The target is the aspartate carbamoyltransferase regulatory chain from Archaea.

Target sequence: MVRELKITPIKNGTVIDHIGNGLALEVLRIIGIKELDKDSTVSIALHVRSGKIGWKDMVKVENMELSPRKVNAIALLAPTATISIIRDYRVQEKRSVDLPERIFGIVKCPNPSCISNQSEPVESQFHVLRRGPVVLSCAYCERQVDEFLKHLA

Starting minibinder sequence: NNLGEKIVAKAELVLKEQKHLLKNGAAKIKLIGDEETASLIIDFKPSQDVEGIMKVLYKIDREVKKLRAAN

Structure prediction before any mutation:
Amino acid sequence: MVRELKITPIKNGTVIDHIGNGLALEVLRIIGIKELDKDSTVSIALHVRSGKIGWKDMVKVENMELSPRKVNAIALLAPTATISIIRDYRVQEKRSVDLPERIFGIVKCPNPSCISNQSEPVESQFHVLRRGPVVLSCAYCERQVDEFLKHLA
Amino acid sequence: NNLGEKIVAKAELVLKEQKHLLKNGAAKIKLIGDEETASLIIDFKPSQDVEGIMKVLYKIDREVKKLRAAN
């Protein structure tokens, strides 16, 4: 018998599946809990067996759809993730995340002289130079970042 | 004792330390899975105390990771 994940079905909302185990709480941070409908339910499943990636986390949020920038941030943080948009209890769209060529706002440039680190800063922006492993280059000062998890804003 | 029971007991202890979240149904916790694969499901509603909820979630996550690493 296939073991079922017992997260409650939702009428409308978003499911973020195949999150690398240990990353669900960072994904919640990207989502922005403060911006959610106060009557919405958030469900988190931790340490779930996955045929795709071994062990996963999963997040389900009622009445929320992700902006493209948040999808891109999730793609950087949880590259194995899949995102399902639910409407009227049906999967309207399901897609794997895809790391874009540019990343905004989620990584802080390690160069303290970068314009993005000043008192009135321009939002951080990085080009993705390489994807396995991920290497980023600051769009302003060209500083390369190869351990971006140490530089999350 | 199996790992799943230890995980649930630890998570419940953390939630008990934050009794206001258990009152009013702000957070609920469930264990799903067998002895080897136990999964922890946490349901909650957003509230004005977003920072408090996040602190509790991080504490539960940290304690669960400790238990899994020890076993």

All structures and outcomes described here are computed predictions, plausible but untested by experiment.

## Round 1: A longer acid

What does p.Asp43Glu do in the binder's second strand? The design ranks far better than the start and becomes the running best. Asp43 hydrogen-bonds to the target's Ser43. Glutamate, one carbon longer, keeps that bond, rests against the serine and also hydrogen-bonds to the backbone and side chain of target Thr8. These additions may explain its advantage over aspartate, though contacts shift elsewhere too.

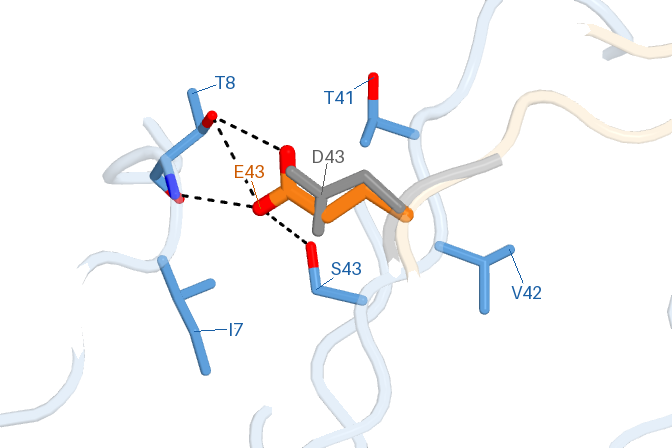
The p.Asp43Glu site, with the old side chain in gray, the new one in orange and target residues, including Thr8 and Ser43, in blue. In every panel, a dashed line is a polar contact in that particular model; some don't hold up in repeat predictions, and the text doesn't count them.

## Round 2: Strand and helix together

How do p.Leu40Tyr, p.Glu43Gln and p.Tyr58Lys fare together? They underperform the running best in silico. Tyr40 adds side-chain contact with target Leu46, but Gln43 lacks the bonds to target Thr8. In the binder's second helix, Tyr58 touches the target's Leu25 and Arg29 and hydrogen-bonds to its Glu26, whereas Lys58 merely brings a positive charge near that arginine. Repulsion and lost bonds could both contribute.

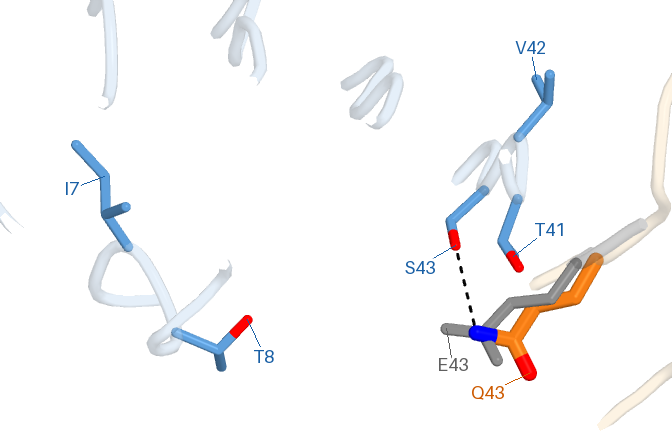
The p.Glu43Gln mutation beside target Thr8, Thr41 and Ser43.

## Round 3: A charge reversal

Does p.Lys65Glu, in the second helix, matter? The ranking hardly moves, and Lys65 stays. The lysine donates a hydrogen bond to the backbone of target Gly22, while glutamate finds no lasting partner. That bond therefore seems dispensable.

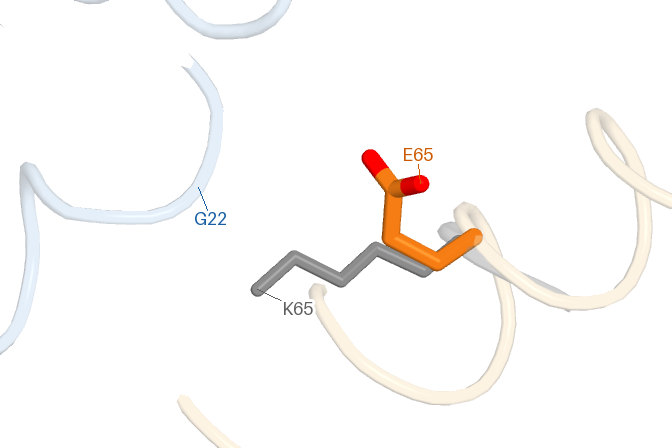
The p.Lys65Glu mutation with target Gly22.

## Round 4: Aromatic side chains

What comes of combining p.Phe44Tyr, p.Lys45Tyr and p.Leu57Trp? This variant ranks far worse than the running best. Tyr44 trades contact with target Leu28 for target Ile44, Tyr45 moves from target Asp39 to Thr41, and Trp57 reaches beyond target Leu25 to Ile44 and Leu46. Meanwhile, the binder's hydrogen bonds to target Ser43 and Glu26 disappear. The extra bulk may disturb the surrounding fit, but no single mutation can be blamed.

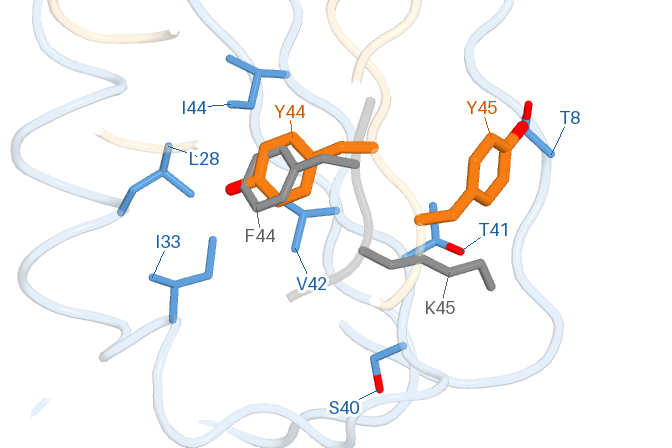
The p.Phe44Tyr and p.Lys45Tyr mutations among target Leu28, Ile33, Thr41 and Ile44.

## Round 5: Strand, loop and helix

Where do p.Glu43Tyr, p.Pro46Asn and p.Arg68Lys leave the design? It underperforms the running best by a wide margin in silico. Tyr43 leans on target Thr41 without any of glutamate's hydrogen bonds. In the loop after the strand, Pro46 nestles against target Leu36, Lys38 and Val42, while asparagine only grazes the lysine. Lys68 also gives up arginine's contact with target His47, so the damage may be spread across all three sites.

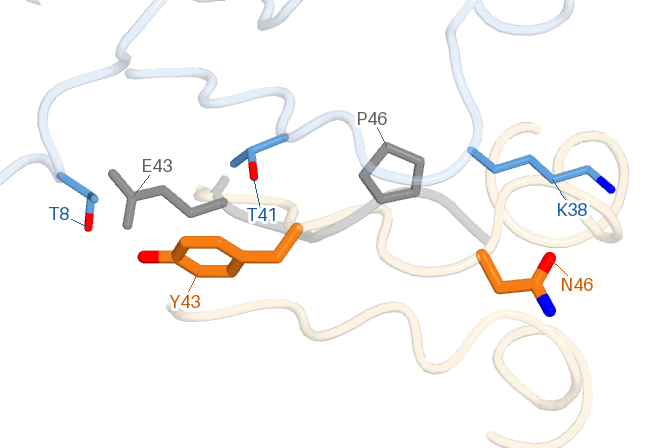
The p.Glu43Tyr and p.Pro46Asn mutations near target Thr8, Lys38 and Thr41, with the old binder overlaid on the new pose.

## Round 6: A tyrosine and two serines

What happens with p.Ile41Tyr, p.Phe44Ser and p.Arg68Ser? The result ranks far worse. Tyr41 gains a hydrogen bond to target Ser43 but loses isoleucine's contacts with target Lys6 and Ala45, and Ser68 no longer reaches target His47. Ser44 preserves the backbone pairing with target Val42, yet cannot cover the target's Leu28, Ile33 and Val42 as phenylalanine does. Uncovering that hydrophobic patch is one plausible cost.

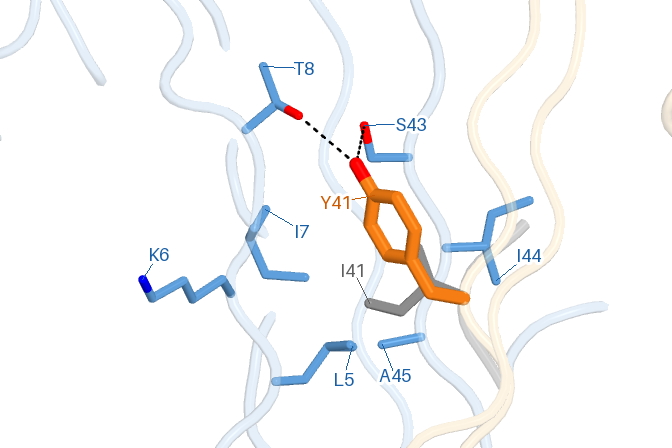
The p.Ile41Tyr mutation alongside target Leu5, Ile7 and Ser43.

## Round 7: Lysine in the loop

How does p.Pro46Lys do alone? It ranks far worse than the running best. Lysine leaves target Val42 but touches target Lys34, Leu36, Asp37 and Lys38, and forms new hydrogen bonds to that loop's backbone. Elsewhere, binder Tyr58 loses its bond to target Glu26. The new contacts look attractive, so the explanation may lie in proline itself, whose ring restricts the backbone and could hold the binder's loop in shape.

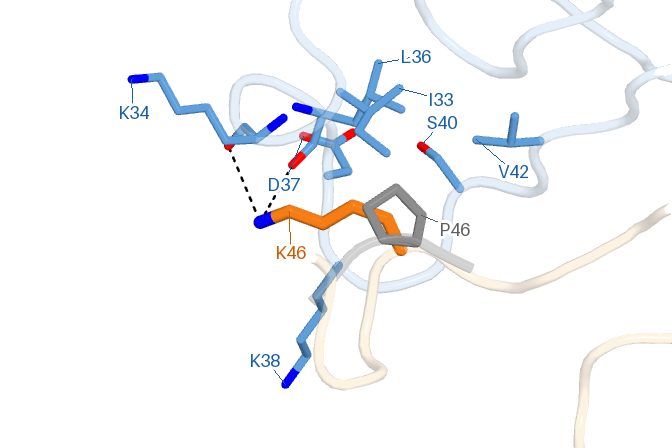
The p.Pro46Lys mutation with target Lys34, Leu36, Lys38 and Ser40.

## Round 8: Lysine in the strand

And what about p.Leu40Lys? In silico, it underperforms heavily. Both residues make the same backbone pairing with target Leu46, so the local contacts do not explain the drop. More distant contacts with target Glu26, Ile33 and Lys38 are lost, hinting that a charge in place of this hydrophobic side chain alters how the binder sits.

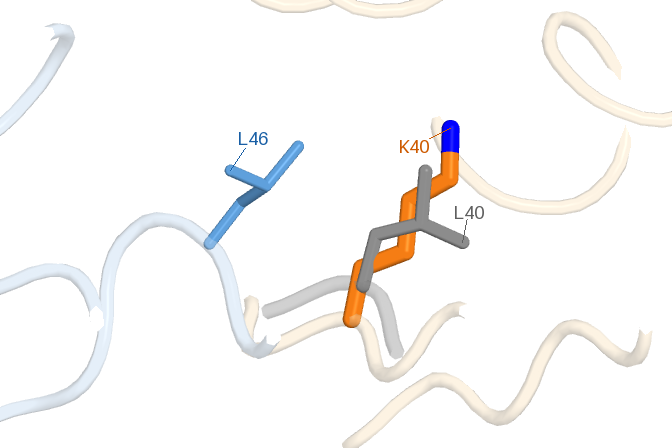
The p.Leu40Lys mutation next to target Leu46.

## Round 9: Redistributing polarity

What is the effect of p.Pro46Asp, p.Leu57His and p.Lys65Leu? Together they rank far worse. Asp46 replaces proline's snug fit with a negative charge near target Asp39, a likely source of repulsion. His57 keeps contact with target Leu25 and adds target Ile44. Leu65 drops the bond to target Gly22, although round 3 suggests that this costs little.

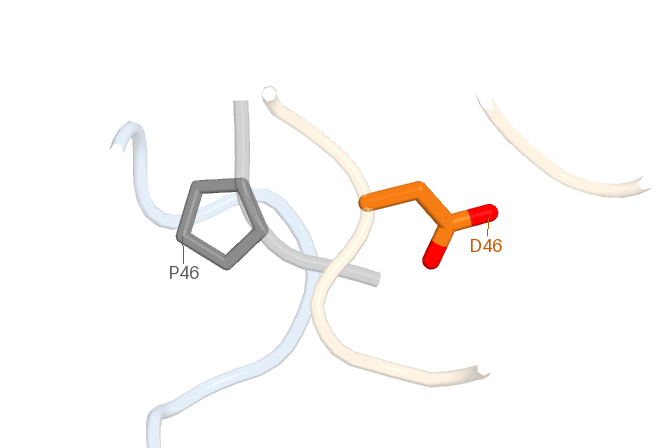
The p.Pro46Asp mutation, with the old binder overlaid on the new pose and no target residue near enough to draw.

## Round 10: Exchanging hydrophobic residues

How does the design respond to p.Ile32Val, p.Phe44Met and p.Met54Val? It greatly underperforms the running best in silico. Binder position 32 only skims the target either way. Met44 touches target Ile44 in place of the Leu28, Ile33 and Val42 patch, and Val54 retains target Leu28 but loses Ile33. Shape may matter here as well as hydrophobicity, though the three effects cannot be separated.

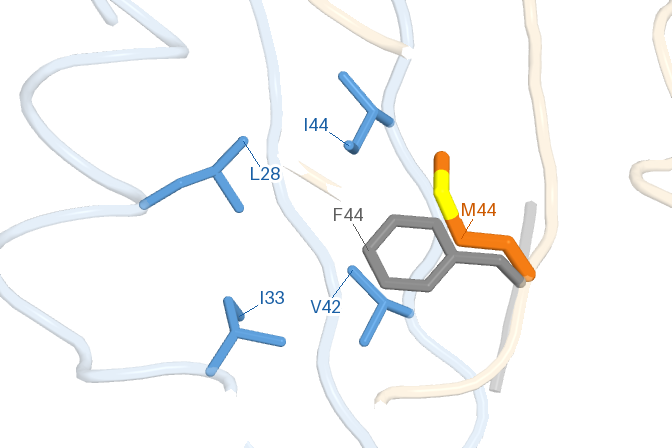
The p.Phe44Met mutation amid target Leu28, Ile33, Val42 and Ile44.

## Round 11: Valine at position 39

What does p.Ser39Val bring to the second strand? The design ranks far worse. Serine lightly brushes target Leu5 and the stretch from Leu46 to Val48. Valine sits more firmly against target Leu5 and Val48, while binder Ile41 loses its own contact with that leucine. The branched side chain may be crowding a spot better suited to a small, polar one.

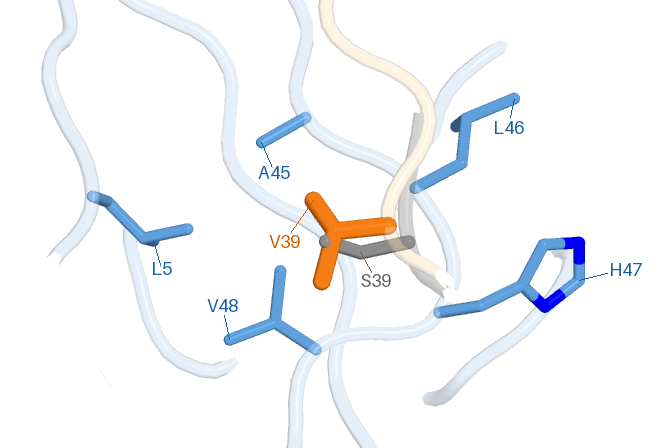
The p.Ser39Val mutation near target Leu5, His47 and Val48.

## Round 12: Both ends of the strand

What follows from p.Ala38Gly, p.Ser47Ala and p.Gln48Glu? The combination outperforms the running best in silico, and all three mutations are carried forward. Gly38 grazes target Leu46 rather than His47, Ala47 gains a contact with target Lys38, and binder position 48 remains unengaged. Nearby, the binder's Leu40, Ile42 and Pro46 settle against target Leu46, Ile44 and Ile33, respectively, while some other contacts fade. Closer seating along the strand could account for the gain.

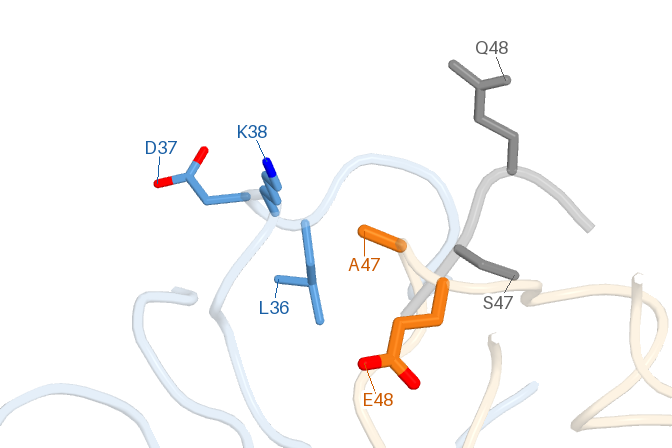
The p.Ser47Ala and p.Gln48Glu mutations by target Leu36, Asp37 and Lys38.

## Round 13: Shorter, branched side chains

Do p.Ile41Val, p.Glu43Thr and p.Glu51Thr shift the ranking? It stays about level, so none is kept. Val41 holds on to target Leu5 and Ile7 and exchanges target Lys6 for Ala45, while binder position 51 has no regular partner in either form. Thr43 hydrogen-bonds to target Ser43 but not Thr8. At least in this combination, the bonds to Thr8 appear optional.

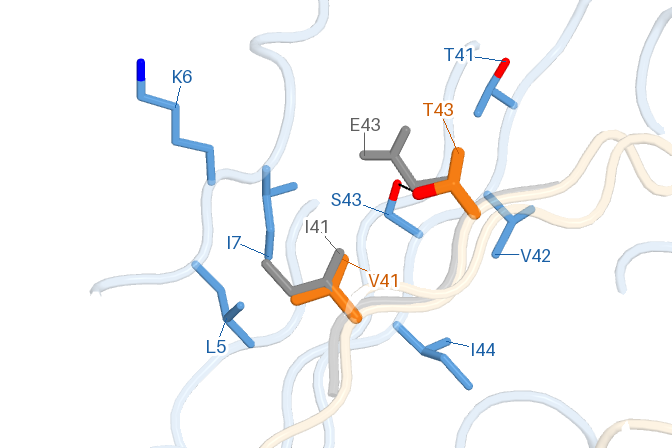
The p.Ile41Val and p.Glu43Thr mutations opposite target Leu5, Ile7 and Ser43.

## Round 14: Removing two charges

How do p.Gly33Met, p.Glu43Ile and p.Arg68Gln compare with the running best? They rank worse. Met33 finds nothing lasting on the target. Unlike threonine, the similarly branched Ile43 has no hydroxyl to offer target Ser43, and Gln68 touches target His47 without arginine's hydrogen bond. The missing polar contacts may contribute, as may binder Ile41 slipping away from target Lys6 and Ile7.

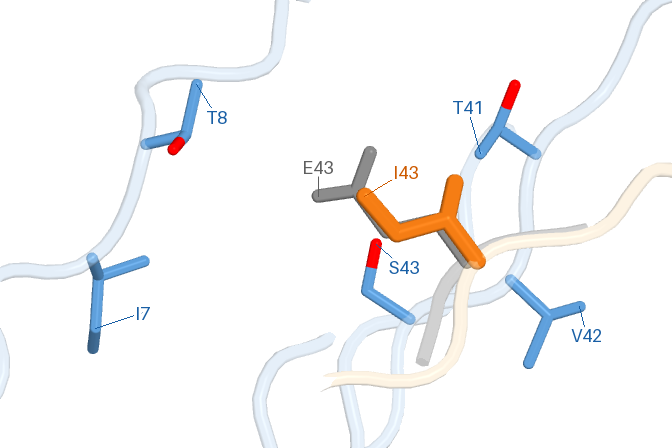
The p.Glu43Ile mutation with target Thr8, Thr41, Val42 and Ser43.

## Round 15: Revisiting position 47

What if p.Ala47Ser restores the original loop residue? The two designs rank about equally, and Ala47 remains. Serine keeps the contact with target Lys38 and adds a hydrogen bond to its backbone, to no evident benefit. This reversal suggests that the gain in round 12 depends less on Ala47 than on binder Gly38, Glu48 or both.

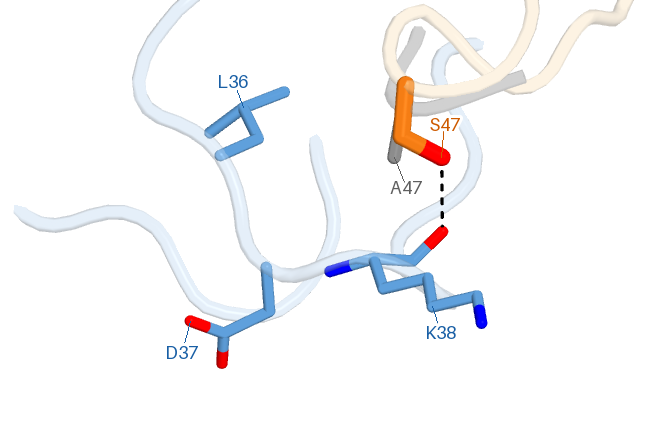
The p.Ala47Ser mutation beside target Leu36, Asp37 and Lys38.

## Round 16: The turn and the helix end

Where does a design with p.Asp34Leu, p.Glu35Tyr and p.Arg68Gly land? It underperforms in silico. At the end of the first strand, Leu34 meets target Leu5 more loosely than aspartate does, and Tyr35 is as unengaged as the glutamate it replaces. Gly68 forfeits both the packing and the hydrogen bond with target His47. Glycine also tends to destabilize helices, which could add to the cost.

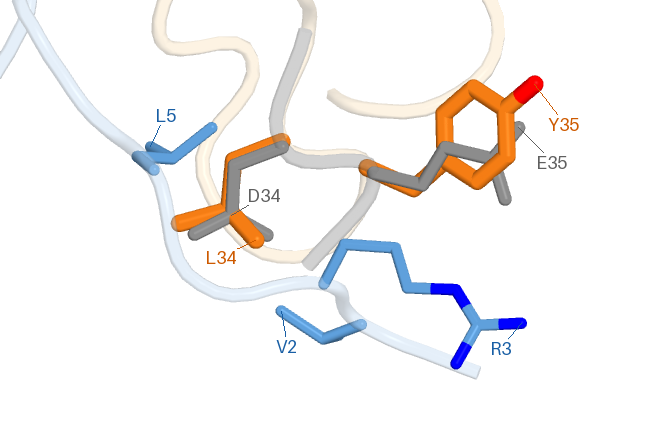
The p.Asp34Leu and p.Glu35Tyr mutations near target Val2, Arg3 and Leu5.

## Round 17: Mid-strand and mid-helix

What do p.Ile42Leu, p.Leu57Ser and p.Asp61Pro do as a set? They rank far worse than the running best, and the binder shifts on the target. Leu42 keeps its backbone pairing with target Ile44, but its side chain turns to target Leu46. Ser57 and Pro61 both lose touch with target Leu25. Proline lacks the backbone hydrogen that a helix needs, so it may also distort the binder.

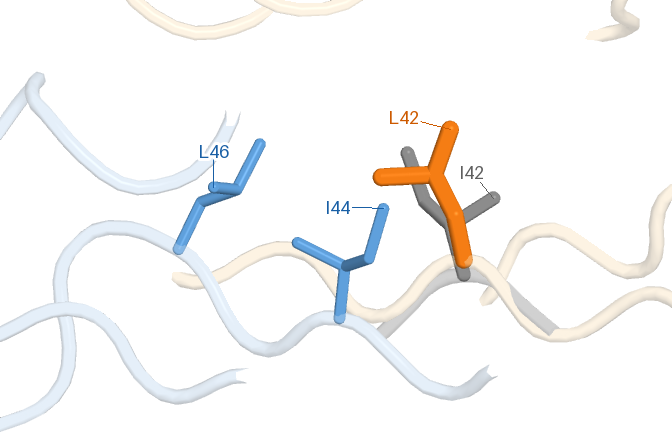
The p.Ile42Leu mutation with target Ile44 and Leu46.

## Round 18: Arginine at position 45

Does p.Lys45Arg make a difference? The ranking is essentially unchanged, and lysine is retained. Lys45 lies against target Asp39, while arginine only skims the target from Lys38 to Thr41. The positive charge is preserved, and the exact contact seems to matter little.

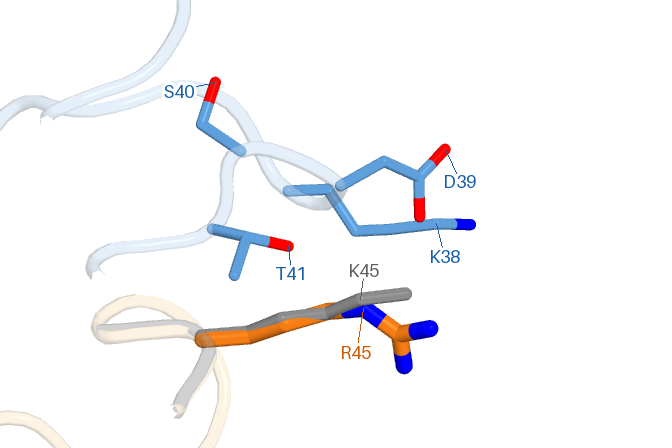
The p.Lys45Arg mutation along target Lys38, Asp39, Ser40 and Thr41.

## Round 19: Asparagine at position 45

What happens when p.Lys45Asn removes that charge? The variant ranks roughly level with the running best and is not adopted. Asparagine swaps the contact with target Asp39 for hydrogen bonds to the backbone of target Lys38 and Ser40. Either these compensate, or this side chain contributes little to begin with.

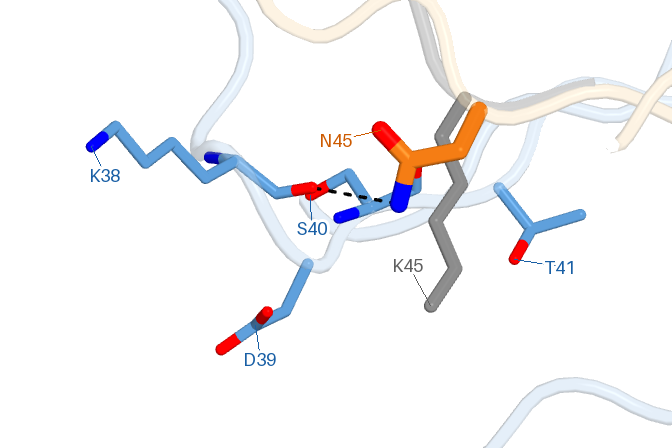
The p.Lys45Asn mutation next to target Lys38, Asp39 and Ser40.

## The overall best design

The best design comes from round 12. It carries p.Ala38Gly, p.Asp43Glu, p.Ser47Ala and p.Gln48Glu, ranks far better than the start and has a confidently predicted interface.

Final sequence: NNLGEKIVAKAELVLKEQKHLLKNGAAKIKLIGDEETGSLIIEFKPAEDVEGIMKVLYKIDREVKKLRAAN

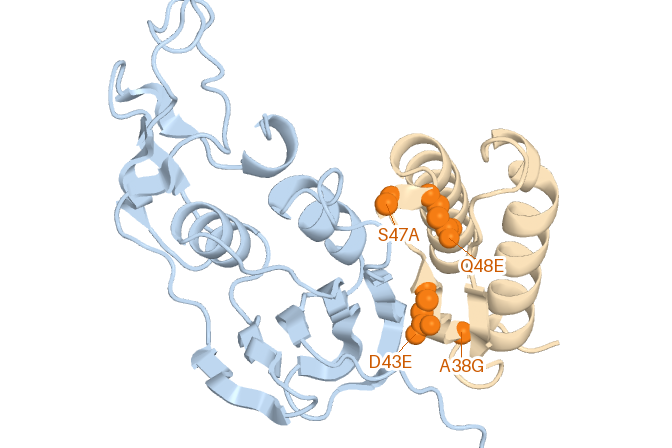
The whole final complex, with the target in pale blue, the binder in pale orange and side chains that differ from the start as orange spheres.

## What this target wants

The predictions favor a binder strand that pairs with the target's own, with binder Leu40, Ile42 and Phe44 bonding backbone to backbone with target Leu46, Ile44 and Val42. Those binder positions appear to suit hydrophobic side chains, as does position 41, facing target Leu5 and Ile7. Serine is favored over valine at binder position 39. At position 43, glutamate is strongly preferred to aspartate, though threonine, which also bonds to target Ser43, holds level in one combination.

Beyond the strand, the favored design sets Pro46 against target Ile33, Leu36 and Val42, gathers Leu57, Tyr58 and Asp61 around target Leu25, and places Arg68 on target His47. Evidence for these helix residues, like that for binder Ile42 and Phe44, comes only from combined mutations. Binder positions 45, 47 and 65 tolerate the polar replacements tried singly.

The predictions argue most directly against valine at binder position 39 and lysine at 40 or 46. More tentatively, they discourage replacing Phe44, putting proline in the second helix, and placing like charges beside target Arg29 or Asp39. They favor preserving the fit of the strand and its proline loop over simply adding contacts.